# Antibody Fv substitutions against ClpXP protease specificity-enhancing factor

The target was ClpXP protease specificity-enhancing factor from Betaproteobacteria.

Target sequence: MDKKKPYLIKAIYDWCLNENTTPFLTVRLNGKSVVPIQFINEAEITLNISASATNGLSFNENDISFKARFNGIEEYLSIDYIEITAIFSKEDGDGLLFEVNTNNESSKQNSYKNSHLKVIK

Starting Fv, numbered sequentially along each chain: VH: EVQLVESGGGLVRPGRSLRLSCTVSGFTISKAAMSWVRQAPGKGLEWISFIRQSGDKVTKEYAASVKGRFTISRDDSKNIAYLQMNSLKTEDTAVYYCTRPGNFQIMHSNDQNKDVWGQGTTVTVSS VL: DIQMTQSPSSLSASVGDRVTITCRTSQDIGEELAWYQQKPGKAPKLLIFDADDLETGVPSRFSGSGSGTVFTLTISSLQPEDFAAYYCQQQFDASLTFGQGTRLEIK

Computed backbone of the complex, before any changes:
Amino acid sequence: MDKKKPYLIKAIYDWCLNENTTPFLTVRLNGKSVVPIQFINEAEITLNISASATNGLSFNENDISFKARFNGIEEYLSIDYIEITAIFSKEDGDGLLFEVNTNNESSKQNSYKNSHLKVIK
Amino acid sequence: EVQLVESGGGLVRPGRSLRLSCTVSGFTISKAAMSWVRQAPGKGLEWISFIRQSGDKVTKEYAASVKGRFTISRDDSKNIAYLQMNSLKTEDTAVYYCTRPGNFQIMHSNDQNKDVWGQGTTVTVSS
Amino acid sequence: DIQMTQSPSSLSASVGDRVTITCRTSQDIGEELAWYQQKPGKAPKLLIFDADDLETGVPSRFSGSGSGTVFTLTISSLQPEDFAAYYCQQQFDASLTFGQGTRLEIK
């Protein structure tokens, strides 16, 4: 894992908070992250990690951990930095993309909006 | 394609029981939240029950109006949700909808997070 | 249970009008509020989730706003197909409570 990646993710997260925008985190699931059971078979998910959508959000050495509500039930999540493919502002569409090495194929089409994202290798 | 089809509605006298079924296709019921919502004639929507798997635990919730009388359950092998309605009252007369509530922490990443409703089944409780 | 109160209960308006429907909650629910449209004899249809996000395929004349305990649904220019019942729903806790509804009728 690129050792700068956690710092870059935190920077975009903080930028979103300072601009009062909504940070979205795109995750390509490959066995390292902990997510609710209904998402385990998804190749990729995009999560709202704003302060209003999370409880106890923490940027740790190897993961971002938090609790979030899914259909009114609070669940614990641990997102390994190695599985993060993007962080961006929902409202602006701006942020960072990260390449994730896979042995099988390209990532699926992202559902997030945007042409202004810069890929970080 | 995701579909929910309710069945088992009908006319029943007060004090009796009825079981509604929600037949699910296009997703695995054990990995979803499922809900029942009813609507009395000329009235608004009333959420009544919820079932969800979270890890190894199954969580069931009920509205105060039905708690103790109604039981939500599911049969994972048949991919069917049930609503057992006991001690029925005339105020239970309604169209009953089976739903899979949307999962809005997730930006529309797949069909399994989309809000889905059945067509409803009518229960009439009348003496 | 979280109590959900809509106002007005009914509303008459003309095609082209701008209308606003309000939903008040008995406790702070953040932004975890949905808006549904229901036409007679049909199941409800999701319009807005997370207070201000449009569901796929919903026309842009629909918009939502609010947070905490007060939320609004706005239709900027009514069309004939918009005359229906509208419901707010909290999605903060597992009880998923609905408001009592607002009937929007053609004037």

All structures and effects on binding described here were computational predictions, not measurements.

## Heavy-chain G102T/light-chain D52G

Heavy-chain G102T/light-chain D52G basically left predicted binding where it was, and the starting design remained the incumbent. Heavy-chain Thr102 kept glycine's backbone hydrogen bond to target Asn71, while light-chain Gly52 gave up a salt bridge to target Lys90. That bridge may have been dispensable, or offset by new packing such as heavy-chain Lys31 against target Gln38.

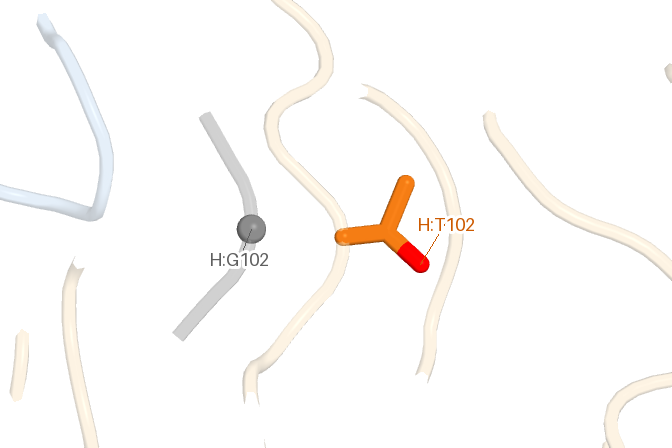
Heavy-chain G102T, with the old side chain gray and the new one orange; target residues, blue in close-ups, were too distant to draw here. Throughout, dashed lines are the polar contacts of just the one model drawn; the description keeps to bonds found in a majority of the models.

## Heavy-chain N103Y/Q112Y

Mutant N103Y/Q112Y behaved as a compromised binder in the prediction and was dropped. Heavy-chain Asn103 had rested against target Phe39, and heavy-chain Gln112 had only grazed target Glu42. The mutant could not be placed reliably on the target, so no contacts explained the decline.

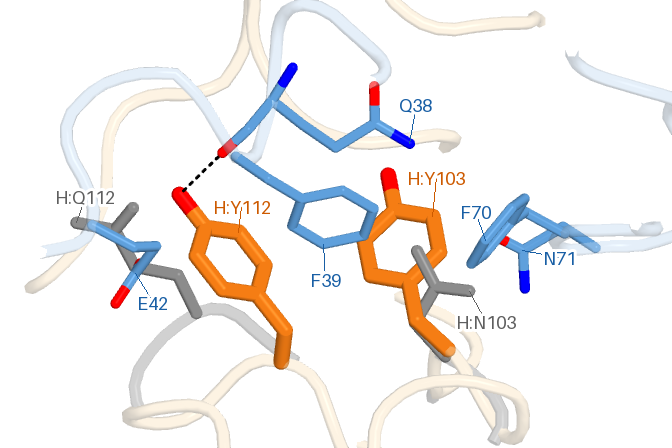
Heavy-chain N103Y/Q112Y with target Gln38, Phe39, Glu42, Phe70 and Asn71.

## Heavy-chain F50N/S109I

The binder bearing F50N/S109I was predicted to stick worse than the incumbent and was discarded. Heavy-chain Phe50 had packed against target Asn71 and Ile73, whereas heavy-chain Ser109 had scarcely reached target Glu44. Losing the aromatic surface was a plausible cause, but the mutant gave no dependable complex and the substitutions were not separated.

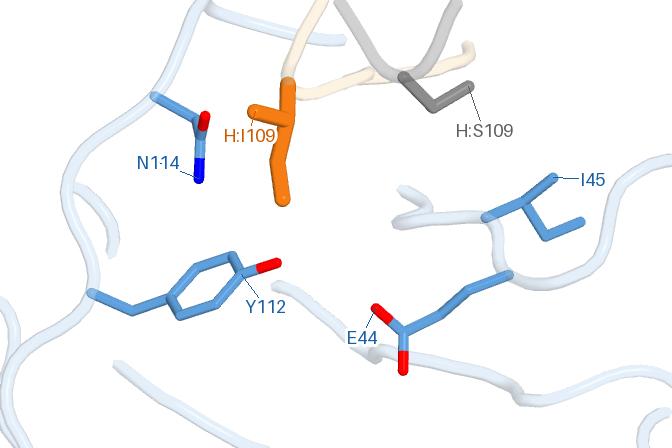
Heavy-chain S109I with target Glu44, Ile45, Tyr112 and Asn114.

## Light-chain E32Y/F92W

For E32Y/F92W, the computed verdict was an improved binder, which became the incumbent. Light-chain Glu32 had only brushed target Arg69, but tyrosine packed against target Ala53 and Arg69 and hydrogen-bonded to their backbones. Light-chain Trp92 preserved phenylalanine's packing and backbone hydrogen bond with that arginine. Nearby, light-chain Glu31 gained hydrogen bonds to target Asn48 and Ser52.

Aromatic rings suit arginine's long, flat-ended side chain, which may explain the gain, though neither substitution could be credited alone.

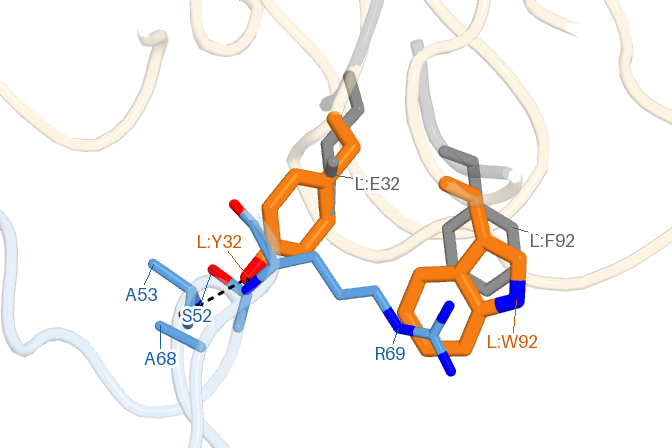
Light-chain E32Y/F92W with target Ser52, Ala53, Ala68 and Arg69.

## Light-chain D53G

D53G pushed modelled binding essentially nowhere and was not kept. Light-chain Asp53 had packed against target Lys90 and formed a salt bridge with it, while glycine hardly reached it. As with neighbouring light-chain Asp52, this charge appeared individually expendable, perhaps because water competes well for surface salt bridges.

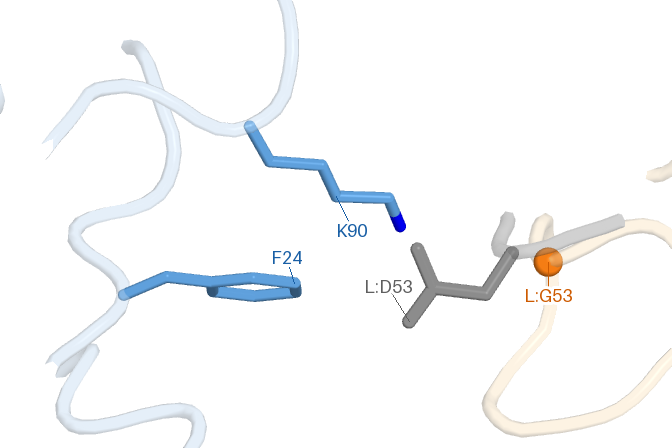
Light-chain D53G with target Phe24 and Lys90.

## Light-chain L96H

Mutant L96H behaved as a greatly improved binder in the prediction and became the incumbent. Light-chain Leu96, in CDR-L3, had simply packed against target Asn71. Histidine kept that packing and added a hydrogen bond to the asparagine's backbone, probably satisfying a polar group on this loop that leucine could not.

Elsewhere, heavy-chain Ser54 and light-chain Asp50 gained hydrogen bonds to target Glu75 and Asn48 respectively, and heavy-chain Met107 settled against target Phe88. Light-chain Glu31 lost its bond to target Asn48.

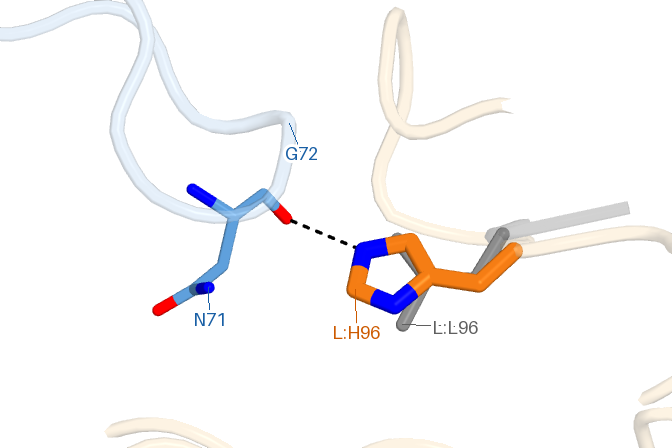
Light-chain L96H with target Asn71 and Gly72.

## Heavy-chain I106G

The binder bearing I106G was expected to hold about as well as the incumbent, which stayed. Heavy-chain Ile106, in CDR-H3, had lain against target Phe39, Leu47 and Phe70, whereas glycine only skimmed target Thr46 and Asn48. Heavy-chain Met107 also lost its backbone pairing with target Thr46. The contacts did not explain why these losses cost so little.

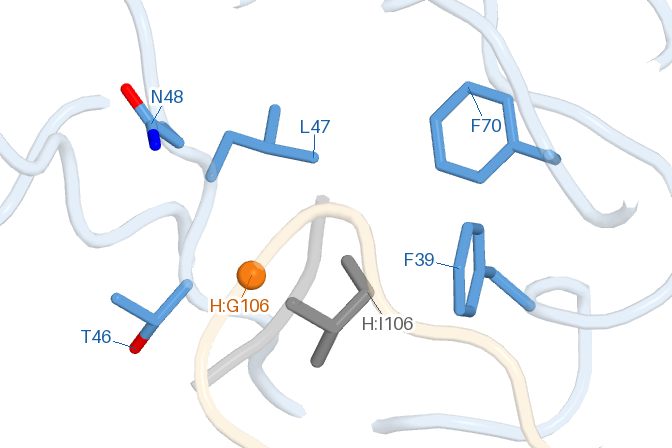
Heavy-chain I106G with target Phe39, Thr46, Leu47, Asn48 and Phe70.

## Heavy-chain N103Q/S109K

The predicted verdict on N103Q/S109K was an improved binder, and both substitutions were carried forward. Heavy-chain Asn103 had made only glancing contacts in the incumbent. Glutamine, one methylene longer, hydrogen-bonded to target Gln38 and Asn71 and packed against Gln38 and Phe39 in a target helix. Heavy-chain Arg52 also gained a bond to target Gln38.

Heavy-chain position 109 made no lasting contact before or after. Glutamine's reach was therefore the likelier explanation, although it was not tested alone.

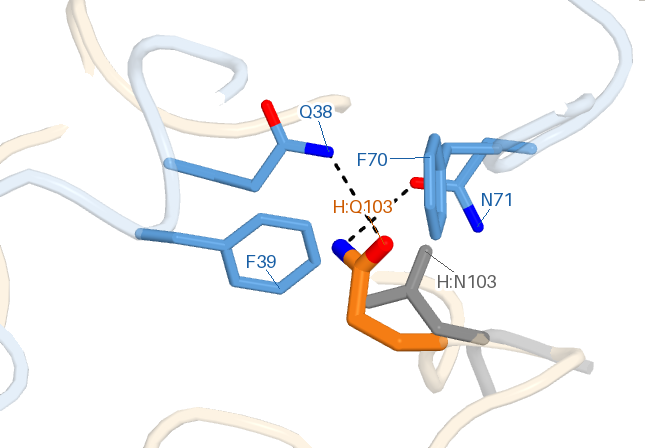
Heavy-chain N103Q with target Gln38, Phe39, Phe70 and Asn71.

## Heavy-chain Q105Y

Q105Y pushed predicted binding downward and was rejected. Heavy-chain Tyr105 kept the backbone pairing with Asn48 on a target strand and added packing against target Ala53, but lost glutamine's side-chain hydrogen bond to that asparagine. Heavy-chain Arg52 also lost its bond to target Gln38. Extra packing apparently did not replace a matched amide partner.

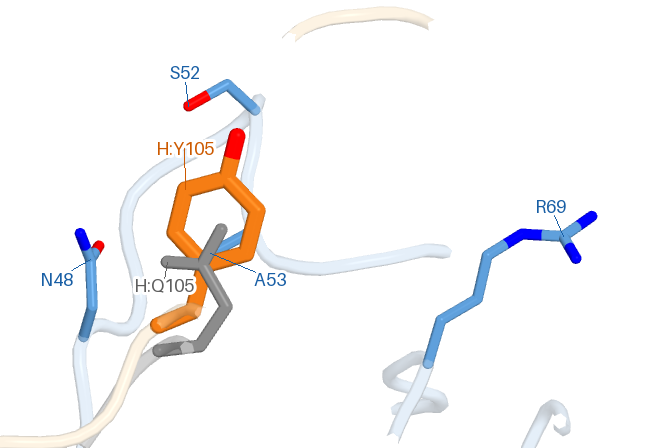
Heavy-chain Q105Y with target Asn48, Ser52, Ala53 and Arg69.

## Heavy-chain V58I/light-chain Q91N

Mutant V58I/Q91N was modelled as equivalent to the incumbent and was not adopted. Heavy-chain position 58 had no stable contact with either side chain. Light-chain Asn91 retained the backbone pairing with target Gly72 but lost the longer glutamine's hydrogen bond to target Asn71. Heavy-chain Gln103 lost its hydrogen bonds too. A new salt bridge between heavy-chain Lys109 and target Glu44 may have helped compensate.

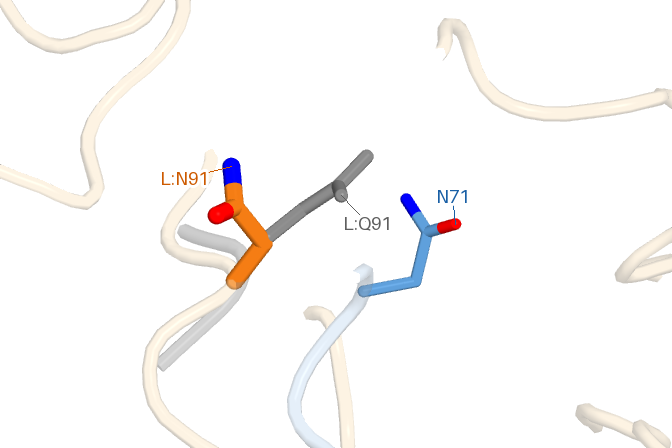
Light-chain Q91N with target Asn71.

## Heavy-chain G102F/light-chain E31R

The binder bearing G102F/E31R was predicted to stick less well than the incumbent and was set aside. Heavy-chain Phe102 kept the backbone bond to target Asn71, and light-chain Arg31, like glutamate, only grazed target Ser52. Farther off, heavy-chain Lys31 lost its packing against target Ile37, and heavy-chain Arg52 and Ser54 lost hydrogen bonds to target Gln38 and Glu75. A ring much bulkier than the tolerated threonine may have shifted the loops, but the charge reversal could also have contributed.

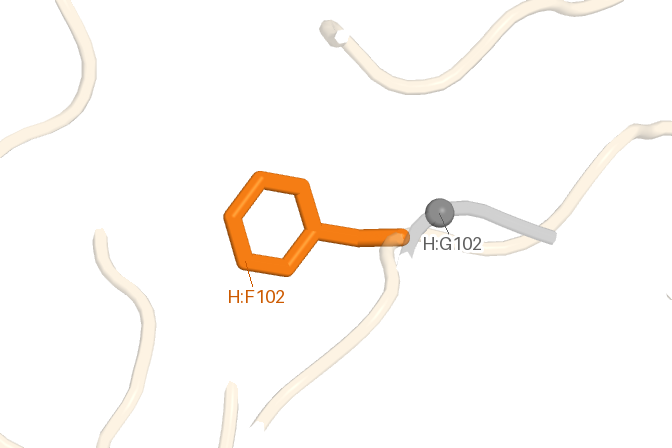
Heavy-chain G102F, with no target residue near enough to draw.

## Heavy-chain V58I

For V58I alone, the computed verdict was an equivalent binder, so the incumbent stood. Neither valine nor isoleucine at this CDR-H2 position engaged the target steadily, and the added carbon presumably had nothing to act on.

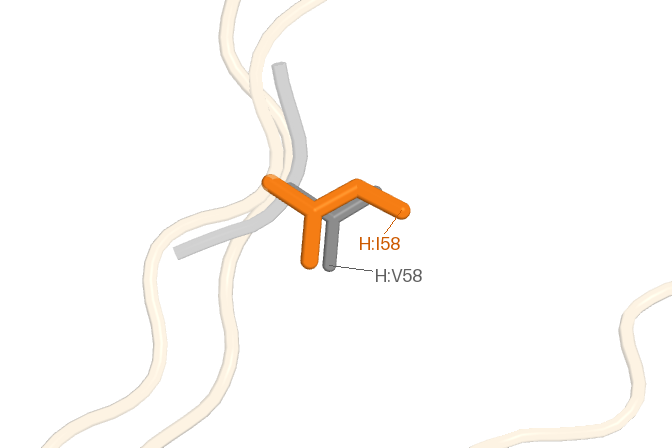
Heavy-chain V58I, with no target residue within drawing range.

## Light-chain G30N/Q91N

G30N/Q91N basically did not move predicted binding and was not retained. Light-chain Asn30 packed against target Ser52 and hydrogen-bonded to its backbone, where glycine had made no lasting contact. Light-chain Asn91 again held target Gly72 through the backbone, while it and heavy-chain Gln103 lost their bonds to target Asn71. Gains and losses may have cancelled, or each may have been minor.

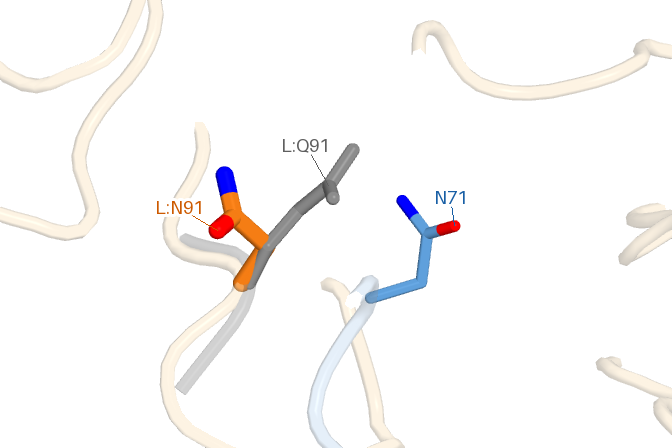
Light-chain Q91N beside target Asn71.

## Heavy-chain K109Y

Mutant K109Y behaved much like the incumbent in the prediction, and lysine stayed. Heavy-chain Tyr109 leaned against target Thr46, whereas lysine had lacked a steady partner. Added contact at this CDR-H3 position seemed to be worth little.

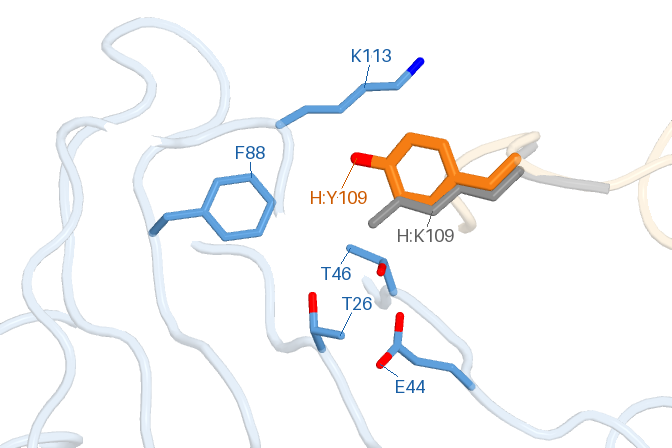
Heavy-chain K109Y with target Thr26, Glu44, Thr46, Phe88 and Lys113.

## Heavy-chain Q105F/I106R

The binder bearing Q105F/I106R was expected to grip worse than the incumbent and was dropped. Heavy-chain Phe105, like tyrosine, packed against target Asn48 and Ala53 without a side-chain hydrogen bond. Heavy-chain Arg106 kept contact with target Phe39 and added a salt bridge to target Glu42, while heavy-chain Gln103 lost its bond to target Gln38. The resemblance to Q105Y suggested the missing amide mattered, without ruling out the arginine.

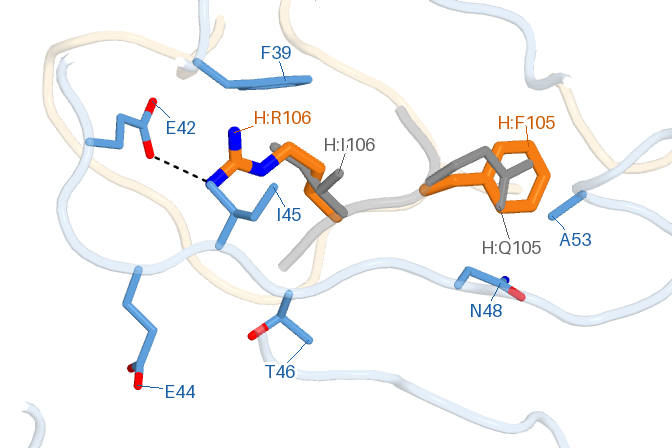
Heavy-chain Q105F/I106R with target Phe39, Glu42, Thr46, Asn48 and Ala53.

## Heavy-chain Q105G/light-chain W92F

The predicted verdict on Q105G/W92F was an impaired binder, leaving the incumbent in place. Heavy-chain Gly105 kept only the backbone pairing with target Asn48, while light-chain Phe92 made the same kinds of contact with target Arg69 as tryptophan. The lost amide again fitted the decline, although the smaller ring may have shared responsibility.

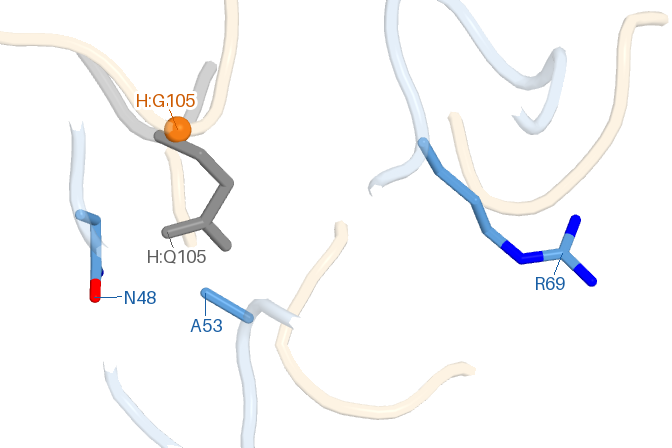
Heavy-chain Q105G with target Asn48, Ala53 and Arg69.

## Heavy-chain N103Q/S109K with light-chain E32Y/F92W/L96H

The best design combined these substitutions. It was predicted to bind far better than the starting Fv, and its interface was modelled with confidence.

Final sequence: VH: EVQLVESGGGLVRPGRSLRLSCTVSGFTISKAAMSWVRQAPGKGLEWISFIRQSGDKVTKEYAASVKGRFTISRDDSKNIAYLQMNSLKTEDTAVYYCTRPGQFQIMHKNDQNKDVWGQGTTVTVSS VL: DIQMTQSPSSLSASVGDRVTITCRTSQDIGEYLAWYQQKPGKAPKLLIFDADDLETGVPSRFSGSGSGTVFTLTISSLQPEDFAAYYCQQQWDASHTFGQGTRLEIK

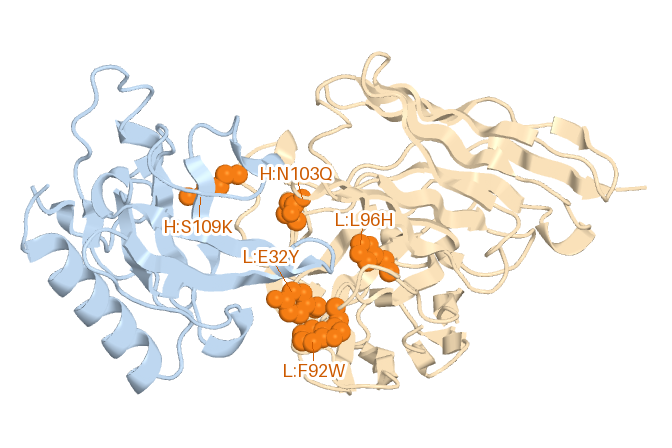
The final complex, with the target pale blue, the binder pale orange and side chains differing from the start as orange spheres.

The predictions favored surrounding the target's Asn71 loop with side chains that both pack and hydrogen-bond. Light-chain His96 was the clearest case, and heavy-chain Gln103, which also reached target Gln38, was a likely one. They also favored aromatics at light-chain positions 32 and 92 against target Arg69, and glutamine at heavy-chain position 105 facing target Asn48. Heavy-chain Phe50 covered target Ile73 and seemed worth keeping. Heavy-chain Arg52 paired with target Glu75, and heavy-chain Met107 lay against target Phe24 and Phe88, though neither was varied.

The predictions disfavored aromatics at heavy-chain position 105. On the weaker evidence of paired substitutions, they also argued against heavy-chain Gly105, Asn50, Phe102 and Tyr103. They were largely indifferent to heavy-chain V58I, I106G and K109Y, and to losing either light-chain aspartate beside target Lys90.